How does an antibody grip a surface where charged groups lie among small nonpolar patches? This site on the restriction system protein Mrr-like N-terminal domain-containing protein from Mesorhizobium spreads acids, arginines and exposed hydrophobic side chains across loops, strands and helices. Every structure and binding change described here is a computational prediction, not an observation.

Target sequence: MRTLEYDLIMPALKILADSEHPETGMTTAELAKKLREQIKPTAEDREPLQGRKDDRLSQVIRNLVSHRTLERRGLATYYKNPLTGRGHYRLTAMGNRTLSEARNDR

Starting antibody Fv, numbered sequentially along each chain: VH: QVQLVQSGAEVKKPGASVKVSCKAFGYTFTEFFIHWVRQAPGQGLEWVGWINTANGRTKYAQKFQGRVTMTRDTSISTAYMELSRLRSDDTAVYYCARILFLQNTVAFGVWGQGTMVTVSS VL: DIQMTQSPSSVSASVGDRVTIACRASQDISNLLNWYQQRPGKAPQLLIYAADKLHSGVPSRFSGSGSGTDFTLTINSLQPEDFATYYCQQSKSIPLTFGGGTKLEIK

In silico complex, binder last:
């Protein structure tokens, strides 16, 4: 079974909530790096991509960011930091509540 | 206009508790954390902690861990800080604050007027 | 924890003078340094964020510089309203920490 973009949503919310400054969020690059570190890849996830040095999982992670999936679902806000020019995600109120409800569901 | 309005001054005896309120105006309360910063008379500024107003999660400076409790009531856009087992060196003005904007820097652009808490025998 | 050291602790100056206040971090904080002005009996007010960005409404006679561990606040051509206490604050890591303050007094 390969990791789908949907499967990254809750892990991404968790990473954002557990950051040093969750109020201001983190760069999309840092989010992608932490997702790569935390997701245990399947064999299909490790399949090389044609013409690239990375794999299918790396593409799914890039798609989460490029599709603005968290923003489209109202779970996080994307913004470009005017000081650095780098894109950031931070949790919305909905994203924070969604994560809390999932954690309390046990 | 964005504004934070705090409860009035408190006089307490050592060993008591105090609960300071901070009511937010002019913005969506759950979109920004509330931070607490204190200042002893004639002294500098000391960060106490923050509360995530959306879900109630908190982070405290280690010095206050175990004595401070931050809460909020989203229905009235109000954050609270309670400090227990008060000592005379807890005498300070307590400020609530919000960051200026949601960038990658924590800069306090909005401050409450401060609440003086005096702890004396 | 990141310790913030301000110098001098106080300075006497005249209206029209140029004043420089230093702030040193115990470790690299990049440009994550803010400056506040506090008048007696009032809450602090943000002057400068991200080391060198003026907050809206702050007069251009205020400027900030530095990165890494060494930062300065400069006030050109002091005005009577500038006599106050100034604090730096790092925003790299929690606990957020402030410098000890610099009291600017009229000579």
């Amino acid at each position: 079974m390969r990791t789908l973009e949907y499967d990254l949503i809750m892990p991404a919310l968790k990473i954002l909530a557990d950051s040093e400054h969750p109020e201001t969020g983190m760069t999309t690059a840092e989010l992608a790096k932490k997702l790569r570190e935390q997701i245990k890849p399947t064999a299909e996830d490790r399949e090389p991509l044609q013409g690239r040095k990375d794999d299918r999982l790396s593409q799914v992670i890039r798609n989460l960011v490029s599709h603005r999936t968290l923003e489209r679902r109202g779970l996080a806000t994307y913004y470009k930091n005017p000081l650095t020019g780098r894109g950031h995600y931070r949790l919305t109120a909905m994203g924070n509540r969604t994560l809390s409800e999932a954690r309390n569901d046990r | 206009q964005v504004q934070l309005v705090q409860s009035g001054a408190e006089v307490k005896k050592p060993g008591a508790s105090v609960k300071v309120s901070c009511k937010a105006f002019g913005y969506t309360f759950t979109e920004f954390f509330i931070h607490w910063v204190r200042q002893a008379p004639g002294q500098g500024l000391e960060w106490v902690g923050w509360i995530n107003t959306a879900n109630g999660r908190t982070k405290y400076a280690q010095k206050f861990q175990g004595r401070v409790t931050m809460t909020r009531d989203t229905s009235i856009s109000t954050a609270y800080m309670e400090l227990s087992r008060l000592r005379s060196d807890d005498t300070a003005v307590y400020y609530c604050a919000r960051i200026l904007f949601l960038q990658n820097t924590v800069a306090f652009g909005v401050w409450g007027q401060g609440t003086m808490v005096t702890v004396s025998s | 924890d990141i310790q913030m050291t301000q110098s001098p602790s106080s300075v006497s100056a005249s209206v029209g003078d140029r004043v420089t206040i230093a702030c040193r971090a115990s470790q690299d904080i990049s440009n994550l340094l803010n400056w506040y002005q506090q008048r007696p009996g009032k809450a602090p007010q943000l002057l400068i964020y991200a080391a060198d960005k003026l907050h809206s409404g702050v007069p251009s006679r205020f400027s900030g510089s530095g990165s890494g561990t060494d930062f300065t606040l400069t006030i050109n051509s002091l005005q009577p309203e500038d006599f106050a206490t100034y604090y730096c604050q790092q925003s790299k890591s929690i606990p957020l920490t402030f410098g000890g303050g610099t009291k600017l007094e009229i000579k």

Round 1. Should I expect heavy-chain E31Y with light-chain S91E to boost binding? Glu31 and Ser91 make backbone hydrogen bonds to the target's Arg90 and His21, respectively.

Prediction: No, expect a steep decline from the starting baseline. The model cannot place this variant reliably, and neither change can be blamed alone.

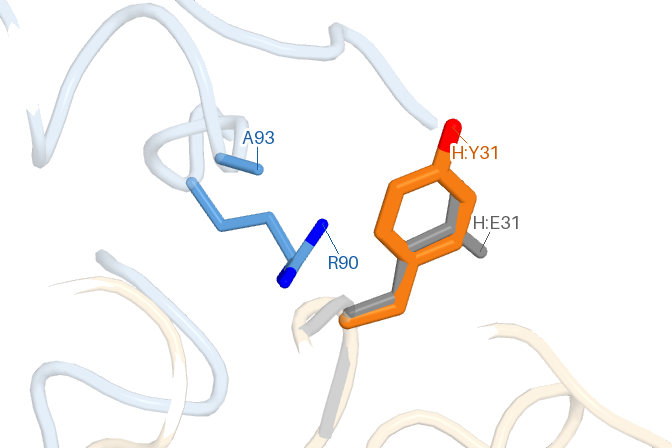
Heavy-chain E31Y overlaid on the baseline pose, with the old side chain gray, the new one orange, and target Arg90 and Ala93 blue. In every panel, a dashed line is a polar contact in that particular model; the text goes by what most predictions agree on, which may be fewer bonds.

Round 2. Would ordering heavy-chain F32Y and Q103D give me a better binder than I have now? Phe32 grazes target Glu23, while Gln103 in CDR-H3 rests against target Tyr79.

Prediction: No, a worse binder. Its contacts are uncertain, though a short, charged aspartate may cover an aromatic ring less well than glutamine does.

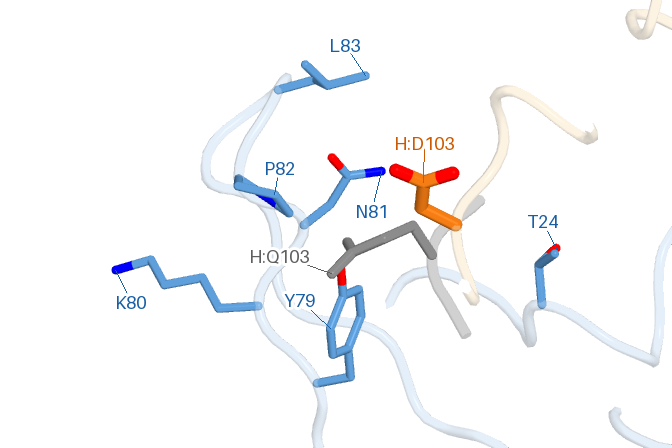
Heavy-chain Q103D near target Tyr79, Pro82 and Leu83.

Round 3. Would heavy-chain Q103D with light-chain K92R bind any differently from the baseline? Gln103 meets target Tyr79, and Lys92 makes a backbone hydrogen bond to target His21.

Prediction: Yes, more weakly, with no dependable structure. Suspicion falls on Q103D, which this round shares with the previous one, but neither round isolates it.

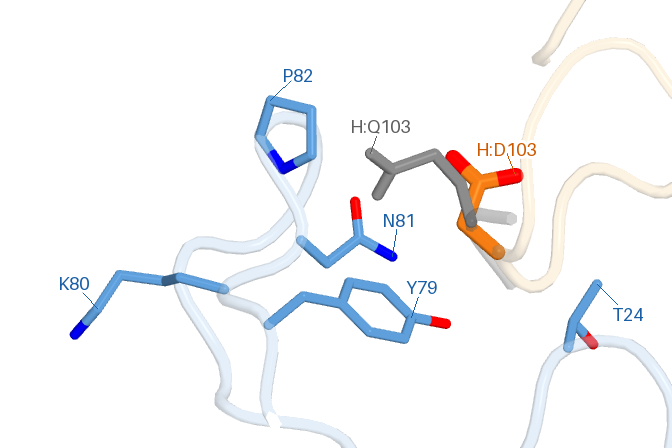
Heavy-chain Q103D overlaid on the baseline pose beside target Tyr79, Asn81 and Pro82.

Round 4. Should I expect heavy-chain L102Y to boost binding? Leu102 in CDR-H3 lies against target Arg90 and makes a backbone hydrogen bond to target Tyr79.

Prediction: Yes, a boost is likely, and L102Y enters the baseline. Tyrosine keeps that bond and spreads over target Thr77, Tyr79 and Arg90. Its broad ring probably suits these strands, outweighing a lost contact between heavy-chain Val106 and target His21.

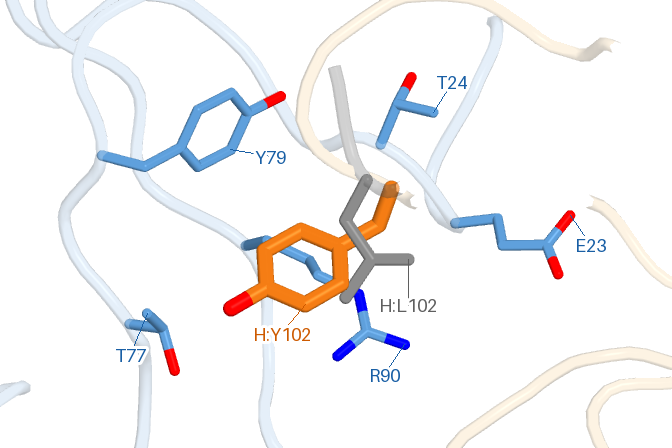
Heavy-chain L102Y with target Thr77, Tyr79 and Arg90.

Round 5. Would ordering heavy-chain N104D give me a better binder? Asn104 sits against Leu83 in a target loop.

Prediction: No, a far worse binder, whose placement is unresolved. The shape hardly changes, so the likely cost is a negative charge beside a nonpolar patch.

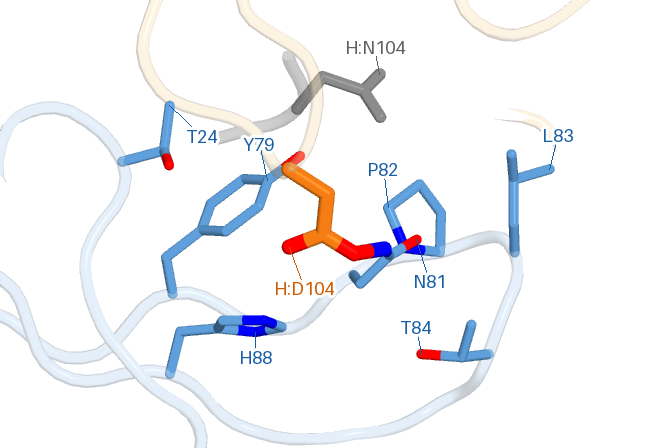
Heavy-chain N104D near target Asn81, Leu83 and His88.

Round 6. Would heavy-chain N52L with light-chain S91G alter binding? Asn52 in CDR-H2 hydrogen-bonds to target Asn96, and Ser91 in CDR-L3 has its backbone bond to target His21.

Prediction: Yes, binding weakens greatly, and no trustworthy pose emerges. Leucine cannot make a side-chain hydrogen bond and glycine may loosen its loop, so either could contribute.

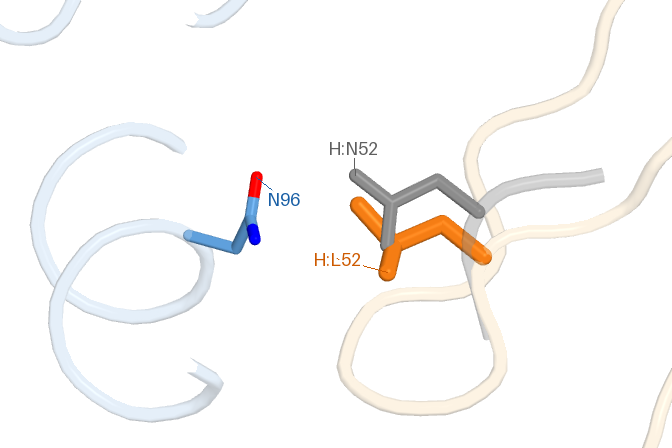
Heavy-chain N52L beside target Asn96.

Round 7. Should I expect a boost from heavy-chain I99Y and Q103W? Ile99 touches target Glu23, and Gln103 touches target Tyr79.

Prediction: No, expect a large decline. Two bulky rings may crowd CDR-H3, although there is no reliable structure to confirm this.

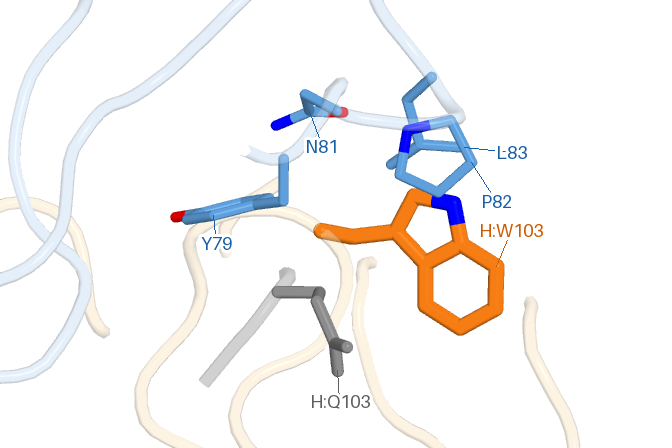
Heavy-chain Q103W overlaid on the baseline pose near target Tyr79, Pro82 and Leu83.

Round 8. Would ordering light-chain S91D and I94T get me a better binder? Ser91 bonds to target His21, while Ile94 covers target Glu20 and His21 and makes a backbone hydrogen bond to Glu20.

Prediction: No, a much worse one, of uncertain geometry. The target's acidic loop may repel aspartate, and threonine offers less nonpolar surface than isoleucine.

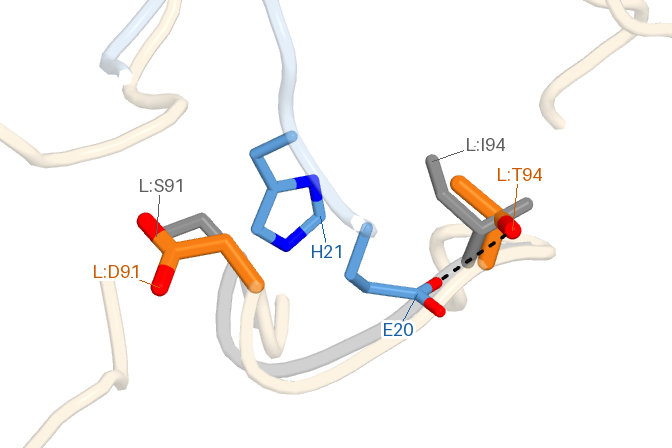
Light-chain I94T and S91D with target Glu20 and His21.

Round 9. Would heavy-chain E31A bind any differently from the baseline? Here Glu31 in CDR-H1 holds target Arg90 through both a backbone hydrogen bond and a salt bridge.

Prediction: Yes, more weakly. Alanine keeps the backbone bond but loses the salt bridge, which suggests that the charge pairing itself matters.

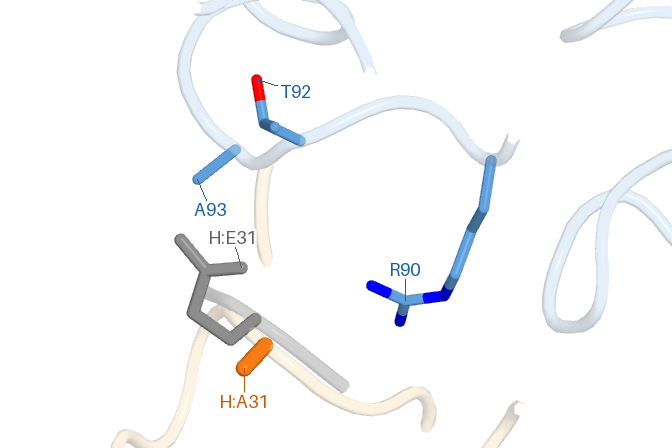
Heavy-chain E31A with target Arg90, Thr92 and Ala93.

Round 10. Should I expect heavy-chain T30V with light-chain K53Y to boost binding? Thr30 only brushes target Ala93, and Lys53 in CDR-L2 leans on target Leu83.

Prediction: Yes, a boost is likely, and both changes are carried forward. Val30 settles against Ala93 and Tyr53 against Leu83, although heavy-chain Asn55 loses its hydrogen bond to target Asn96. Better nonpolar matching is plausible, but the credit cannot be divided.

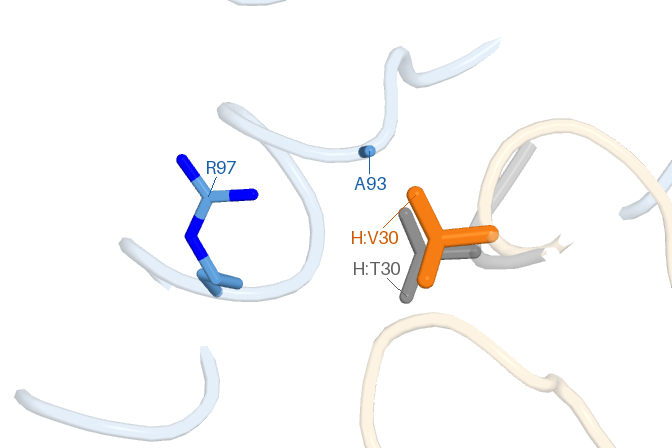
Heavy-chain T30V beside target Ala93 and Arg97.

Round 11. Would ordering heavy-chain N55V and F101S improve on the binder I have now? Asn55 touches target Asn96 and hydrogen-bonds to target Ser100, while Phe101 has no consistent target partner.

Prediction: Yes, a better binder, which becomes the baseline. Val55 lies along the target helix at Asn96, Arg97 and Ser100, and heavy-chain Glu31 gains a hydrogen bond to the backbone of target Ala93. The wider packing may explain the gain, though Ser101, also without a steady contact, could help indirectly.

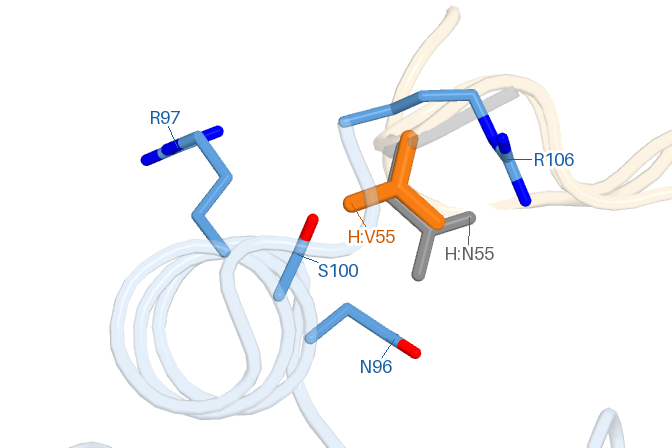
Heavy-chain N55V with target Asn96, Arg97 and Ser100.

Round 12. Would heavy-chain N52D with light-chain S93R alter binding? Asn52 hydrogen-bonds to target Asn96, and Ser93 skims target Glu20 and His21.

Prediction: Yes, binding is far weaker. Asp52 loses the bond, and Arg93 still only skims the loop. Heavy-chain Asn104 picks up target Asn81 and His88, but heavy-chain Glu31 loses its salt bridge, and heavy-chain Tyr102 loses its bond to target Tyr79 and its contact with target Arg90. Disturbing the Asn96 pairing may shift the whole interface, though neither change is isolated.

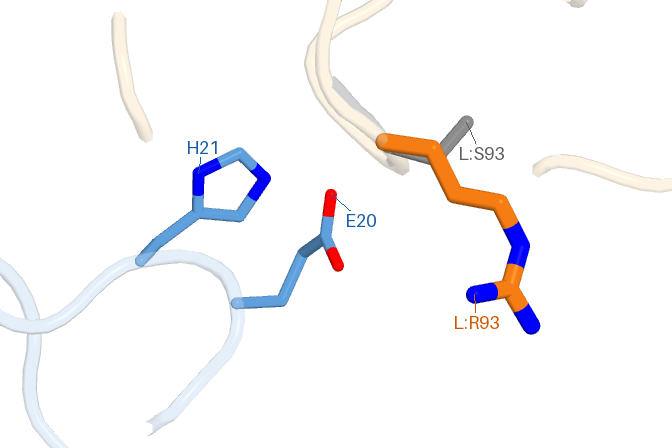
Light-chain S93R near target Glu20 and His21.

Round 13. Should I expect light-chain Y53R to boost binding? Tyr53 rests on target Leu83.

Prediction: No, expect essentially no change, and the baseline keeps tyrosine. Arginine also lies against Leu83, probably through its carbon chain, so a ring seems unnecessary here.

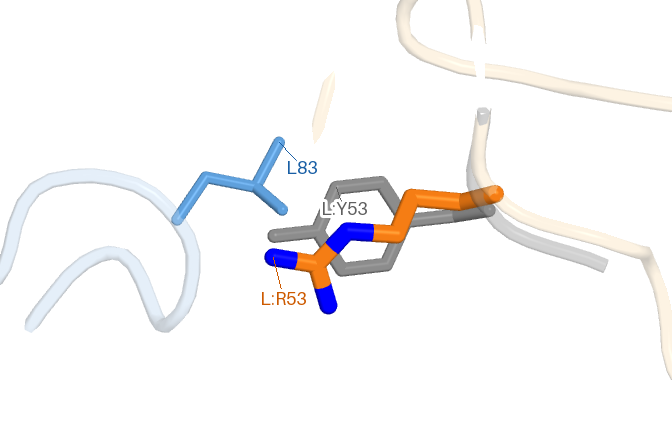
Light-chain Y53R beside target Leu83.

Round 14. Would ordering heavy-chain Y102I and N104S give me a better binder? Tyr102 contacts target Tyr79 and Arg90, with a backbone bond to the former, and Asn104 now just grazes target Thr24.

Prediction: No, an equivalent binder, so the baseline stands. Ile102 retains only Arg90, but Ser104 makes a backbone hydrogen bond to target Asn81, and heavy-chain Thr105 reaches target Leu83. These gains may offset the losses.

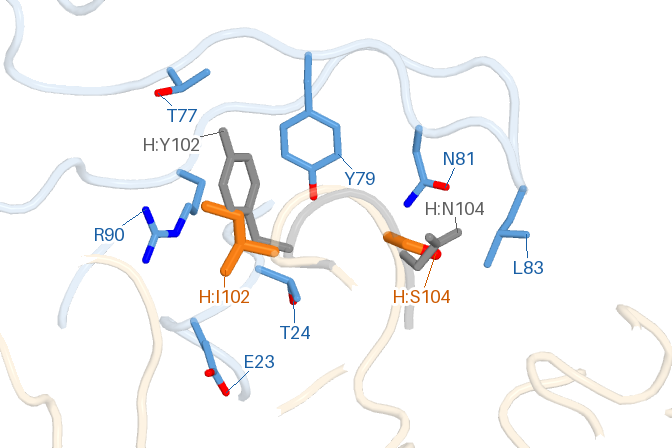
Heavy-chain Y102I and N104S with target Tyr79, Asn81, Leu83 and Arg90.

Round 15. Would heavy-chain A54D with I99W bind any differently from the baseline? Ala54 sits against target Ala93, and Ile99 against target Glu23.

Prediction: Yes, much more weakly, and the complex cannot be modelled with confidence. Aspartate may put charge into a nonpolar contact, while tryptophan, like tyrosine earlier, may be too large for position 99.

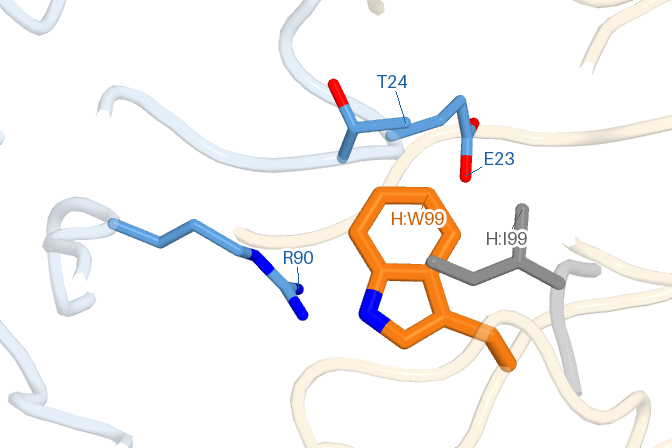
Heavy-chain I99W near target Glu23, Thr24 and Arg90.

Round 16. Should I expect a boost from heavy-chain F33W and Q103W? Phe33 covers target Pro22 and Glu23, with a backbone hydrogen bond to Glu23, and Gln103 meets target Tyr79.

Prediction: No, expect a decline. Trp103 adds contacts with target Pro82 and Leu83 and a backbone bond to target Asn81, while Trp33 keeps its packing but loses its bond. Heavy-chain Trp50 leaves target Pro22, heavy-chain Arg57 loses its salt bridge to target Asp18, and light-chain Ser91 loses its bond to target His21. The added bulk seems to gain one target loop at another's expense.

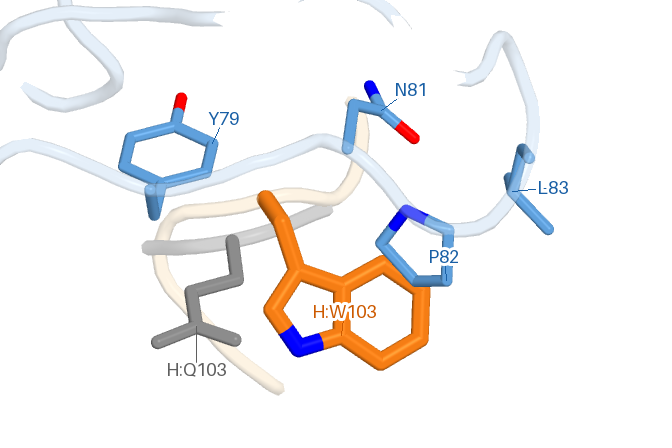
Heavy-chain Q103W with target Tyr79, Asn81, Pro82 and Leu83.

The best design in the series carries heavy-chain T30V, N55V, F101S and L102Y with light-chain K53Y, and is predicted to bind far better than the start.

Its sequence: VH: QVQLVQSGAEVKKPGASVKVSCKAFGYTFVEFFIHWVRQAPGQGLEWVGWINTAVGRTKYAQKFQGRVTMTRDTSISTAYMELSRLRSDDTAVYYCARILSYQNTVAFGVWGQGTMVTVSS VL: DIQMTQSPSSVSASVGDRVTIACRASQDISNLLNWYQQRPGKAPQLLIYAADYLHSGVPSRFSGSGSGTDFTLTINSLQPEDFATYYCQQSKSIPLTFGGGTKLEIK

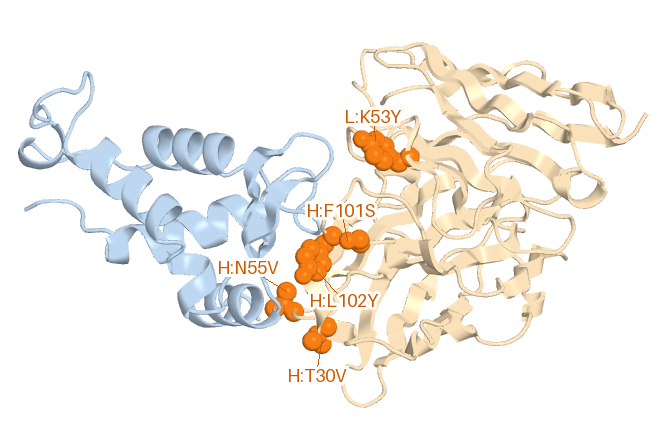
The final complex, with the target pale blue, the binder pale orange and side chains that differ from the start as orange spheres.

What does this target want from a binder? The predictions favor a preserved grip on the target loop from Glu20 to Glu23, supplied by heavy-chain Phe33, Trp50, Ile99 and Val106 for packing, heavy-chain His35 for a hydrogen bond, and light-chain Ser91, Lys92 and Ile94 for backbone bonds. On the target's strands, they favor an acid at heavy-chain 31 opposite Arg90 and tyrosine at heavy-chain 102, though isoleucine there does about as well alongside Ser104. Along the target helix, they favor small nonpolar side chains at heavy-chain 30, 54 and 55 around a neutral, hydrogen-bonding Asn52. Target Leu83 accepts either tyrosine or arginine at light-chain 53.

The predictions discourage new acids at heavy-chain 52, 54, 103 and 104 or light-chain 91, and larger rings at heavy-chain 33, 99 and 103. Of these warnings, only the one against N104D rests on a change made alone.